Redesigning an antibody Fv against an acyl carrier protein

The target was an acyl carrier protein from Actinomycetes.

Target sequence: MPVADRLHSVFVTALELVPDDDVEHLQHRDHPRWDSLGHLALVVAIEDEFEVELTSDQLIGISSFAAALSTLRELGVRD

Starting Fv, with heavy (H:) and light (L:) chains each numbered sequentially: VH: QVQLVQSGAELKKPGSSVKVSCKASGYTFSNFPVNWVKQAPGQGLEWIGRINAKNGETHYNQDFKDKATLTVDKSTNTAYMELSSLRSEDTAVYYCARDYRRSPGDWGQGTLVTVSS VL: DIQMTQSPSTLSASVGDRVTITCKASENIMAFLSWYQQKPGKAPKLLIYGAIVLVTGVPSRFSGSGSGTDFTLTISSLQPDDFATYYCGQFFSPPTTFGQGTKVEVK

In silico complex, binder last:
Amino acid sequence: MPVADRLHSVFVTALELVPDDDVEHLQHRDHPRWDSLGHLALVVAIEDEFEVELTSDQLIGISSFAAALSTLRELGVRD
Amino acid sequence: QVQLVQSGAELKKPGSSVKVSCKASGYTFSNFPVNWVKQAPGQGLEWIGRINAKNGETHYNQDFKDKATLTVDKSTNTAYMELSSLRSEDTAVYYCARDYRRSPGDWGQGTLVTVSS
Amino acid sequence: DIQMTQSPSTLSASVGDRVTITCKASENIMAFLSWYQQKPGKAPKLLIYGAIVLVTGVPSRFSGSGSGTDFTLTISSLQPDDFATYYCGQFFSPPTTFGQGTKVEVK
Repeated sequence: MPVADRLHSVFVTALELVPDDDVEHLQHRDHPRWDSLGHLALVVAIEDEFEVELTSDQLIGISSFAAALSTLRELGVRD
Repeated sequence: QVQLVQSGAELKKPGSSVKVSCKASGYTFSNFPVNWVKQAPGQGLEWIGRINAKNGETHYNQDFKDKATLTVDKSTNTAYMELSSLRSEDTAVYYCARDYRRSPGDWGQGTLVTVSS
Repeated sequence: DIQMTQSPSTLSASVGDRVTITCKASENIMAFLSWYQQKPGKAPKLLIYGAIVLVTGVPSRFSGSGSGTDFTLTISSLQPDDFATYYCGQFFSPPTTFGQGTKVEVK
């Protein structure tokens, strides 16, 4: 399964998103479910799904779906 | 239920080494990092390091990088910590702890290591 | 390293009291903070993760609040089982660091 599809599922589940939420345009702190606690839930879910450990700079930098996907690619996560 | 059972107390001489074991059960061992934490008598908690139970990758507190060596044996679901060149200030209770939501969550019962002449 | 500072270091209280313990991080750690309870001769027990999320089986009289640098553990009505030492710990950035502890003892 493509990394982007797996990551999309992680966002939906961890942030408790509904079908109307546009995952690819979510921003940290702009969506009510993506607050500080939501961010922790998302990070834990990403680390679990992709078997990676994120640094603090990477945690801060994951402010959108695109940023998360880019971070995973930099960590060597492949389709 | 998650359980971490540590090896028994150790009485060691200065300059020797000790290897503490932490046997895990009740969960898939390789899926969760194991932390090691020091608590000197009457003191607080000091993180030693963490080991990825799948691939053996380690992150050490810099204060312990020349003191502690963390390993895992996936075939026995056991994490190990070896302390080298023991000194009196290494006297402490040592805990292993499995990650829970990115933090040390499920803790072993502790292993007292006493370093005495 | 991110330093965690708890206050007070020692707190004398009676059964039924509302107890408040604070923890300050030297840097923004978002919600990446946990609270632990430790009784003499026992391992620490995780009470709260994510600053506010109560671990299953922990009594509802425990609650956490805060985000960023300032965090609070509250015990709404202290019970005999709650006399213990409490630690905060951050897991935002290695090394994981703990506060120095707050001993809650009988008045």

All structures and binding effects described here were predicted by computation, not measured in a laboratory.

The first step, H:R102K in CDR-H3, was predicted to be helpful. The starting Fv had no reliable docking arrangement, whereas H:Lys102 formed a salt bridge with target Glu47 and rested against Val43 and Val44 (unprefixed residues belong to the target). Lysine's hydrocarbon stem and charged tip plausibly suited this boundary between nonpolar and acidic surface. The variant became the incumbent, the design to beat.

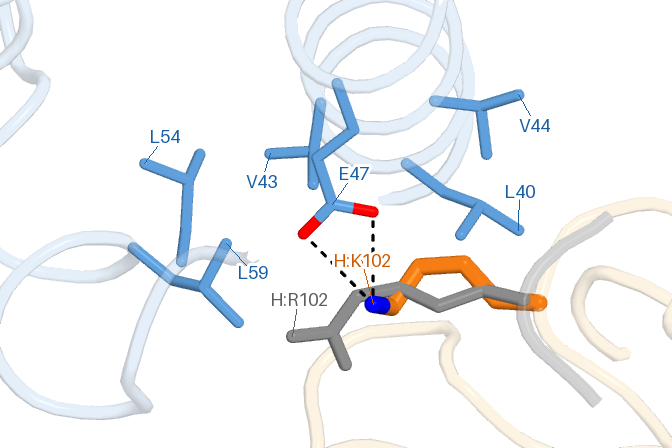
H:R102K near Val43, Val44 and Glu47, with the old side chain gray, the new one orange and target residues blue. Only one of the repeated predictions is pictured each time, with dashes for its possible hydrogen bonds; the discussion ignores those that don't recur across predictions.

Combining H:K102V, L:F32Y and L:V53A made predicted affinity much lower, and the incumbent stayed. No dependable pose remained. Valine could not keep the Glu47 salt bridge, tyrosine added a hydroxyl where L:Phe32 had met Leu40, Val43 and Leu59, and alanine offered Leu37 less surface. Any of these could have contributed.

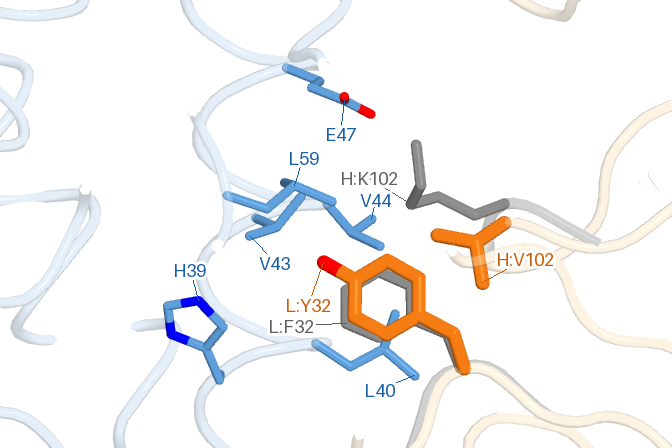
H:K102V and L:F32Y overlaid on the earlier pose, near Leu40, Val43, Glu47 and Leu59.

With H:K102R, L:L33F and L:P94L, the Fv was predicted to bind far more tightly and became the incumbent. The restored arginine kept the Glu47 salt bridge, while neither light-chain position touched the target consistently, before or after. Contacts therefore did not explain the gain. Since the start also had H:Arg102, the light-chain pair presumably mattered, perhaps by shaping CDR-L1 and CDR-L3.

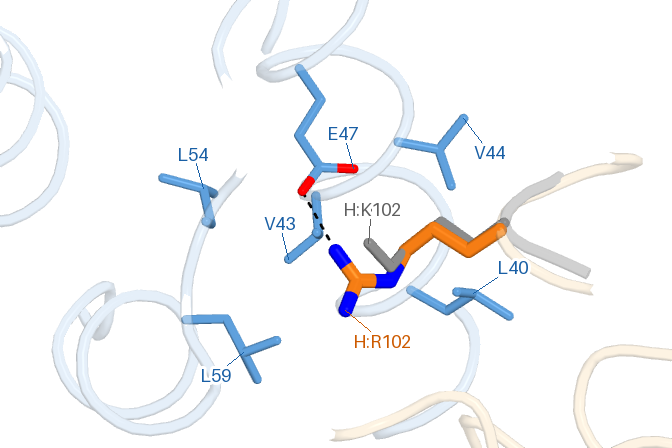
H:K102R beside Val43, Val44 and Glu47.

The next step, H:K54R with L:F92W and L:S93A, was expected to hurt badly and was dropped. H:Lys54 had paired with Glu51, L:Phe92 had lain against helical Ser56, Leu59 and Ile60, and L:Ser93 had grazed Ser56. The variant could not be placed reliably. Arginine preserved the charge, so tryptophan's bulk was a reasonable but unproven suspect.

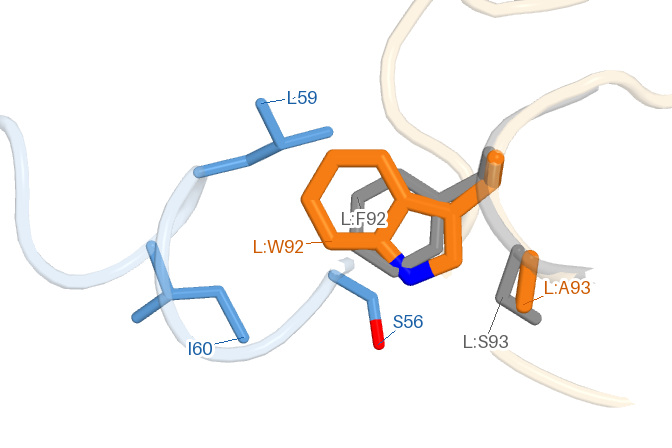
L:F92W and L:S93A near Ser56, Leu59 and Ile60.

On its own, H:R102Y was predicted to be very harmful. The arginine's salt bridge to Glu47 gave way to an uncertain pose, suggesting that a neutral ring was a poor substitute for a flexible cation beside this carboxylate. H:Arg102 stayed.

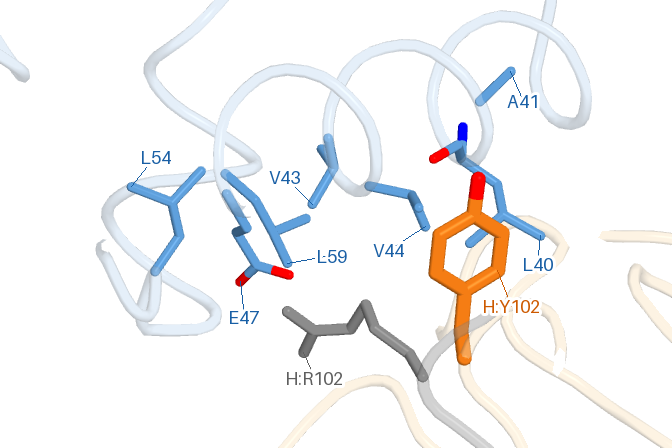
H:R102Y overlaid on the earlier pose, near Val44, Glu47 and Leu54.

Predicted affinity fell sharply with H:H59R, L:F32M and L:S93A, which were discarded. H:His59 had hydrogen-bonded to Glu53, L:Phe32 had nestled among His39, Leu40, Val43 and Leu59, and L:Ser93 had only skimmed Ser56. No clear binding mode survived. Methionine may have filled the ring's place poorly, though its effect could not be separated from the others.

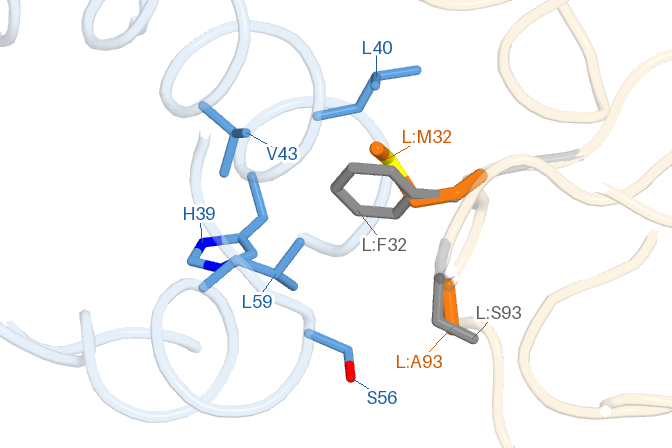
L:F32M and L:S93A overlaid on the earlier pose, near Leu40, Val43, Ser56 and Leu59.

The single change L:F32W, in CDR-L1, was predicted to weaken binding greatly and was rejected. Phenylalanine's fit against His39, Leu40, Val43 and Leu59 was replaced by no trustworthy pose. Tryptophan is also aromatic and largely nonpolar, so this site apparently selected for size and shape as well.

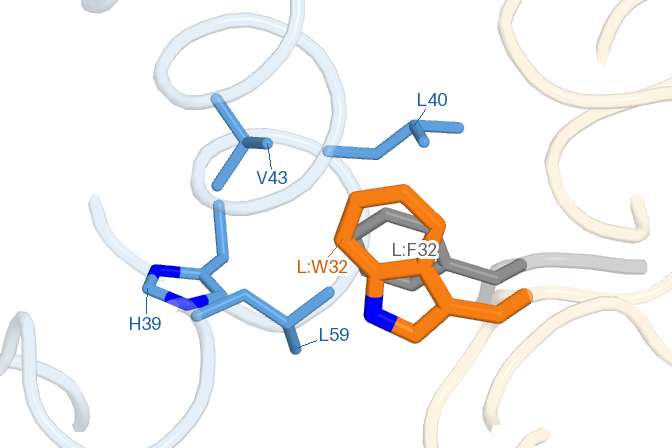
L:F32W among His39, Leu40, Val43 and Leu59.

A variant carrying H:N52Q, L:F32Y and L:F91L was predicted to bind far more weakly, leaving the incumbent in place. H:Asn52 had only brushed Glu53, but both phenylalanines had pressed on Leu40. The docking became uncertain, possibly because altering both rings disturbed the cover over that leucine.

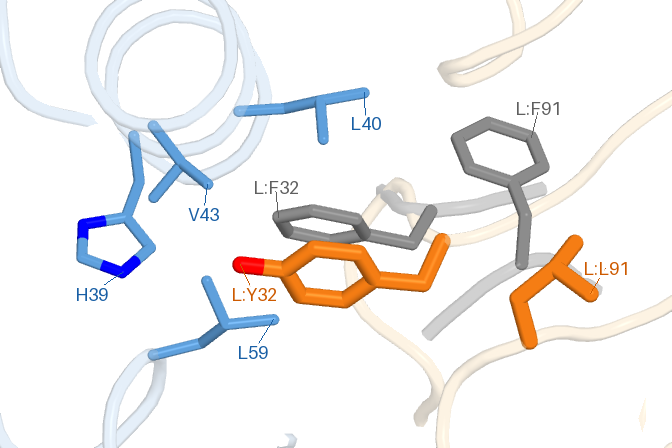
L:F32Y and L:F91L near His39, Leu40, Val43 and Leu59.

Together, H:R50A, H:N52Q and L:I52P were expected to hurt considerably and were not kept. H:Gln52 gained a hydrogen bond and packing with Glu53, and L:Pro52 met Leu37 as isoleucine had. However, H:Ala50 lost the arginine's salt bridge to Glu53. A neutral hydrogen bond may have been poor compensation, although proline could also have strained CDR-L2.

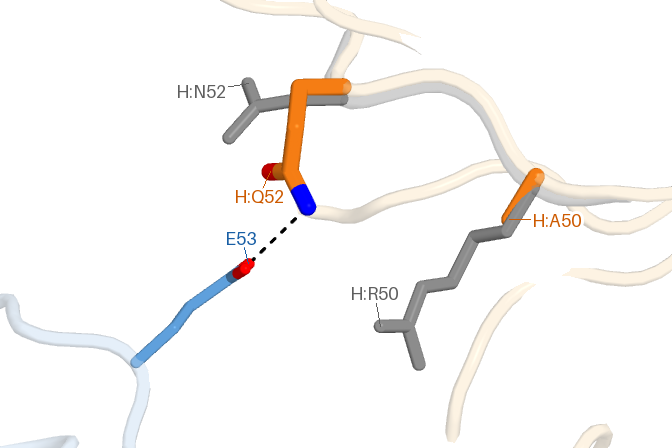
H:N52Q and H:R50A beside Glu53, with the earlier binder overlaid on the new pose.

Next came H:N52T, H:K54E and L:M30Y, for which predicted affinity was much lower. The variant had no settled pose and was set aside. Glutamate put a negative charge where H:Lys54 had paired with Glu51, probably causing repulsion. Tyrosine replaced a pliable methionine lying against His39, Leu59 and Ile60, while threonine altered only a marginal contact with Glu53.

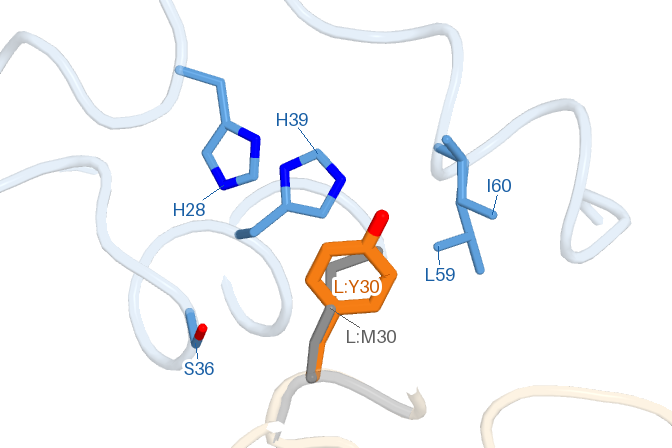
L:M30Y overlaid on the earlier pose, near His39, Leu59 and Ile60.

The light-chain combination L:F32Y, L:G50Y and L:F91L was predicted to be strongly harmful, and the incumbent held. Besides altering the rings on Leu40, it put a large side chain where L:Gly50 had just reached Leu37 and Leu40. Crowding at this helix might explain why no convincing pose emerged.

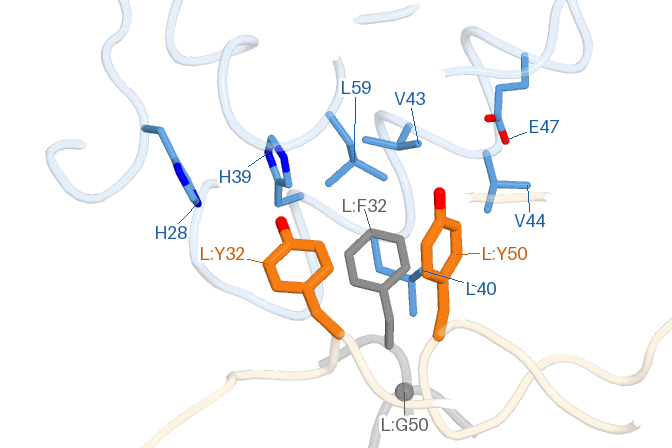
L:F32Y and L:G50Y near His39, Leu40, Val43 and Leu59.

Introducing H:R101Y, L:G50L and L:S93Y was expected to hurt severely, so none was retained. The original residues had made only glancing contacts: H:Arg101 with Leu40 and Val44, L:Gly50 with Leu37 and Leu40, and L:Ser93 with Ser56. The pose became unreliable, a reminder that a light contact need not mean spare room.

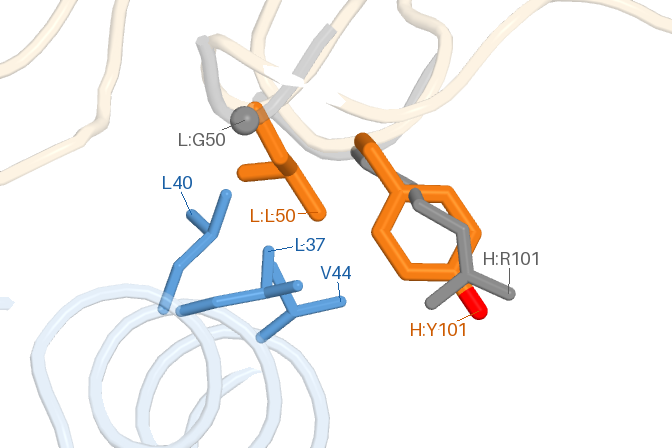
H:R101Y and L:G50L overlaid on the earlier pose, near Leu37, Leu40 and Val44.

With H:R101M alone, predicted affinity was higher, and this design became the incumbent. Where arginine had merely grazed Leu40 and Val44, methionine packed against Val44. A flexible, uncharged side chain likely suited this nonpolar helix face better, even on an acidic target.

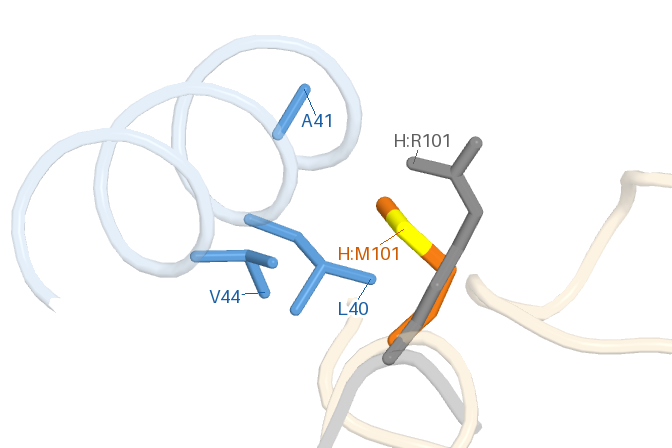
H:R101M beside Leu40, Ala41 and Val44.

The changes H:R102W, L:A31E and L:F32W were predicted to weaken binding drastically and were abandoned. H:Arg102 had held Glu47 and hydrogen-bonded to the Leu54 backbone, L:Ala31 had sat against Ser36, and L:Phe32 had occupied its site by Leu40. No credible pose remained, consistent with the earlier results for a ring at H:102 and tryptophan at L:32.

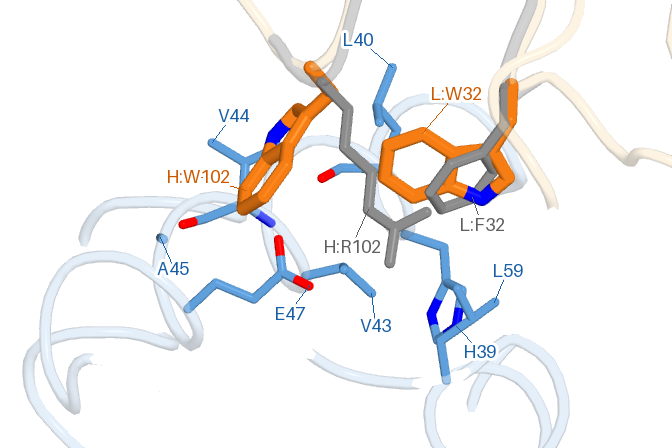
H:R102W and L:F32W overlaid on the earlier pose, near Leu40, Val43, Glu47 and Leu59.

A design with H:P33K, H:N52R and L:A31V was predicted to bind more tightly and took over as incumbent. Proline had made no lasting contact, but H:Lys33 in CDR-H1 formed salt bridges with Glu47 and Glu53. H:Arg52 in CDR-H2 went from asparagine's faint touch on Glu53 to pairing with Asp48, packing against Glu51 and hydrogen-bonding to the backbones of Glu47 and Val52. L:Val31 reached Leu37 as well as Ser36.

Nearby, H:Asn55 gained a hydrogen bond to Glu51, H:His59 traded its hydrogen bond to Glu53 for packing, H:Met101 left Val44, and L:Met30 left Leu59. Better charge complementarity was a plausible reason for the gain, but no change was tested alone.

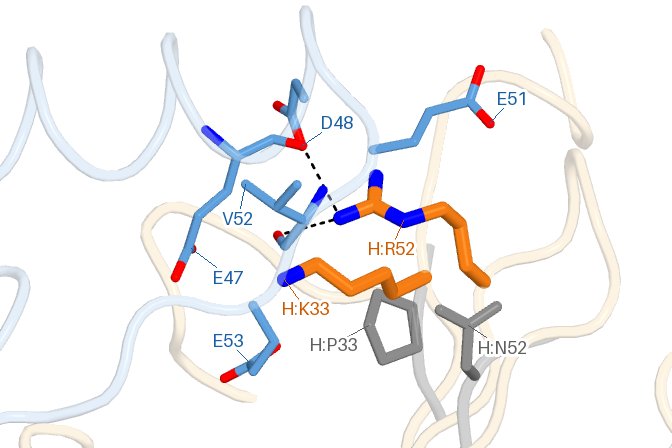
H:N52R and H:P33K among Glu47, Asp48, Glu51, Val52 and Glu53.

The set H:F32N, H:A53P and H:E57Q was predicted to be harmless but no real help, so the incumbent remained. H:32 and H:53 made no consistent contact in either form, and glutamine skimmed Glu51 just as glutamate had. These positions seemed peripheral.

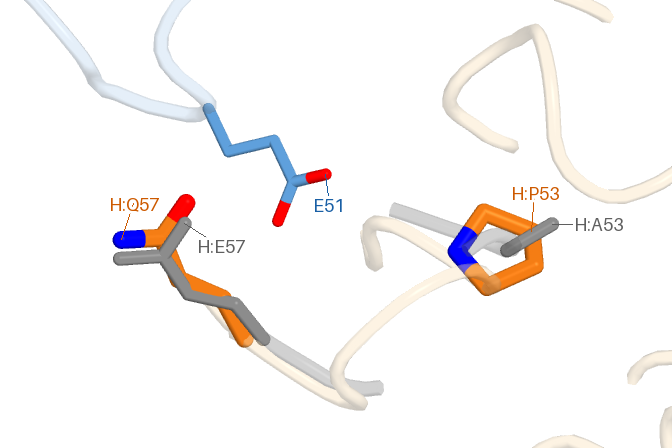
H:E57Q and H:A53P near Glu51.

Changing only L:G50T, in CDR-L2, made predicted affinity far lower, and glycine was kept. Threonine packed against Leu37 and Leu40, which glycine had scarcely reached, so the contacts did not account for the loss. The position may have needed glycine's small size or backbone freedom.

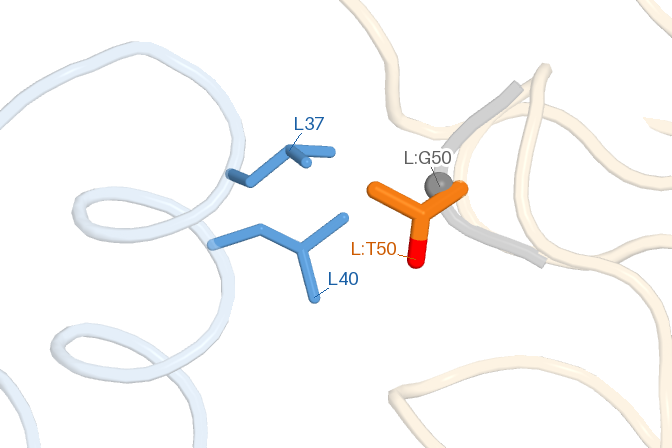
L:G50T beside Leu37 and Leu40.

The best design overall carried H:P33K, H:N52R, H:R101M, L:A31V, L:L33F and L:P94L. It had a confidently modelled interface and was predicted to bind far more tightly than the start.

Final Fv: VH: QVQLVQSGAELKKPGSSVKVSCKASGYTFSNFKVNWVKQAPGQGLEWIGRIRAKNGETHYNQDFKDKATLTVDKSTNTAYMELSSLRSEDTAVYYCARDYMRSPGDWGQGTLVTVSS VL: DIQMTQSPSTLSASVGDRVTITCKASENIMVFFSWYQQKPGKAPKLLIYGAIVLVTGVPSRFSGSGSGTDFTLTISSLQPDDFATYYCGQFFSLPTTFGQGTKVEVK

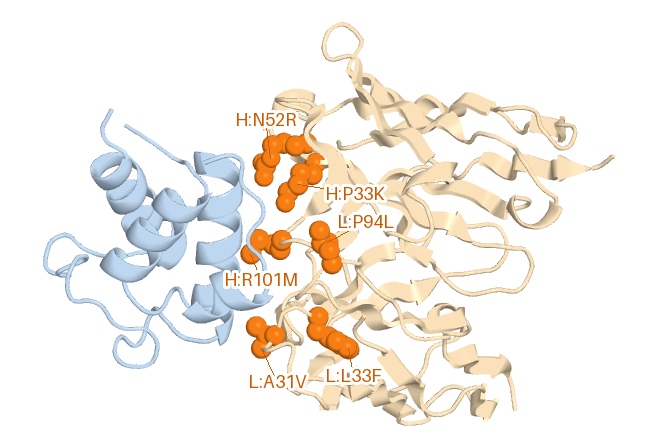
The final complex, with the target pale blue, the binder pale orange and side chains that differ from the start as orange spheres.

The predictions favored long, positively charged side chains facing the target's acidic stretch, which runs from a helix into a loop. H:Lys33 and H:Arg102 paired with Glu47 and Glu53, H:Arg50 with Glu53, H:Arg52 with Asp48, and H:Lys54 with Glu51. H:Asn55 added a hydrogen bond to Glu51, and H:His59 and L:Leu94 packed against Glu53.

On the neighboring helical surface, they favored nonpolar side chains of the right size. L:Phe32 covered Leu40, Val43 and Leu59, L:Phe92 covered Ser56, Leu59 and Ile60, and H:Met101 met Leu40 and Ala41. L:Val31, L:Ile52 and L:Val53 gathered around Leu37, with L:Met30 against His39. L:Phe33 and L:Leu94 were worth retaining together, although their benefit remained unexplained.

The clearest things to avoid, each predicted to be harmful alone, were tyrosine at H:102, tryptophan at L:32 and threonine at L:50. Combined changes also argued, less directly, against any other replacement of L:Phe32 or L:Gly50 and against removing the positive charge at H:50 or H:54.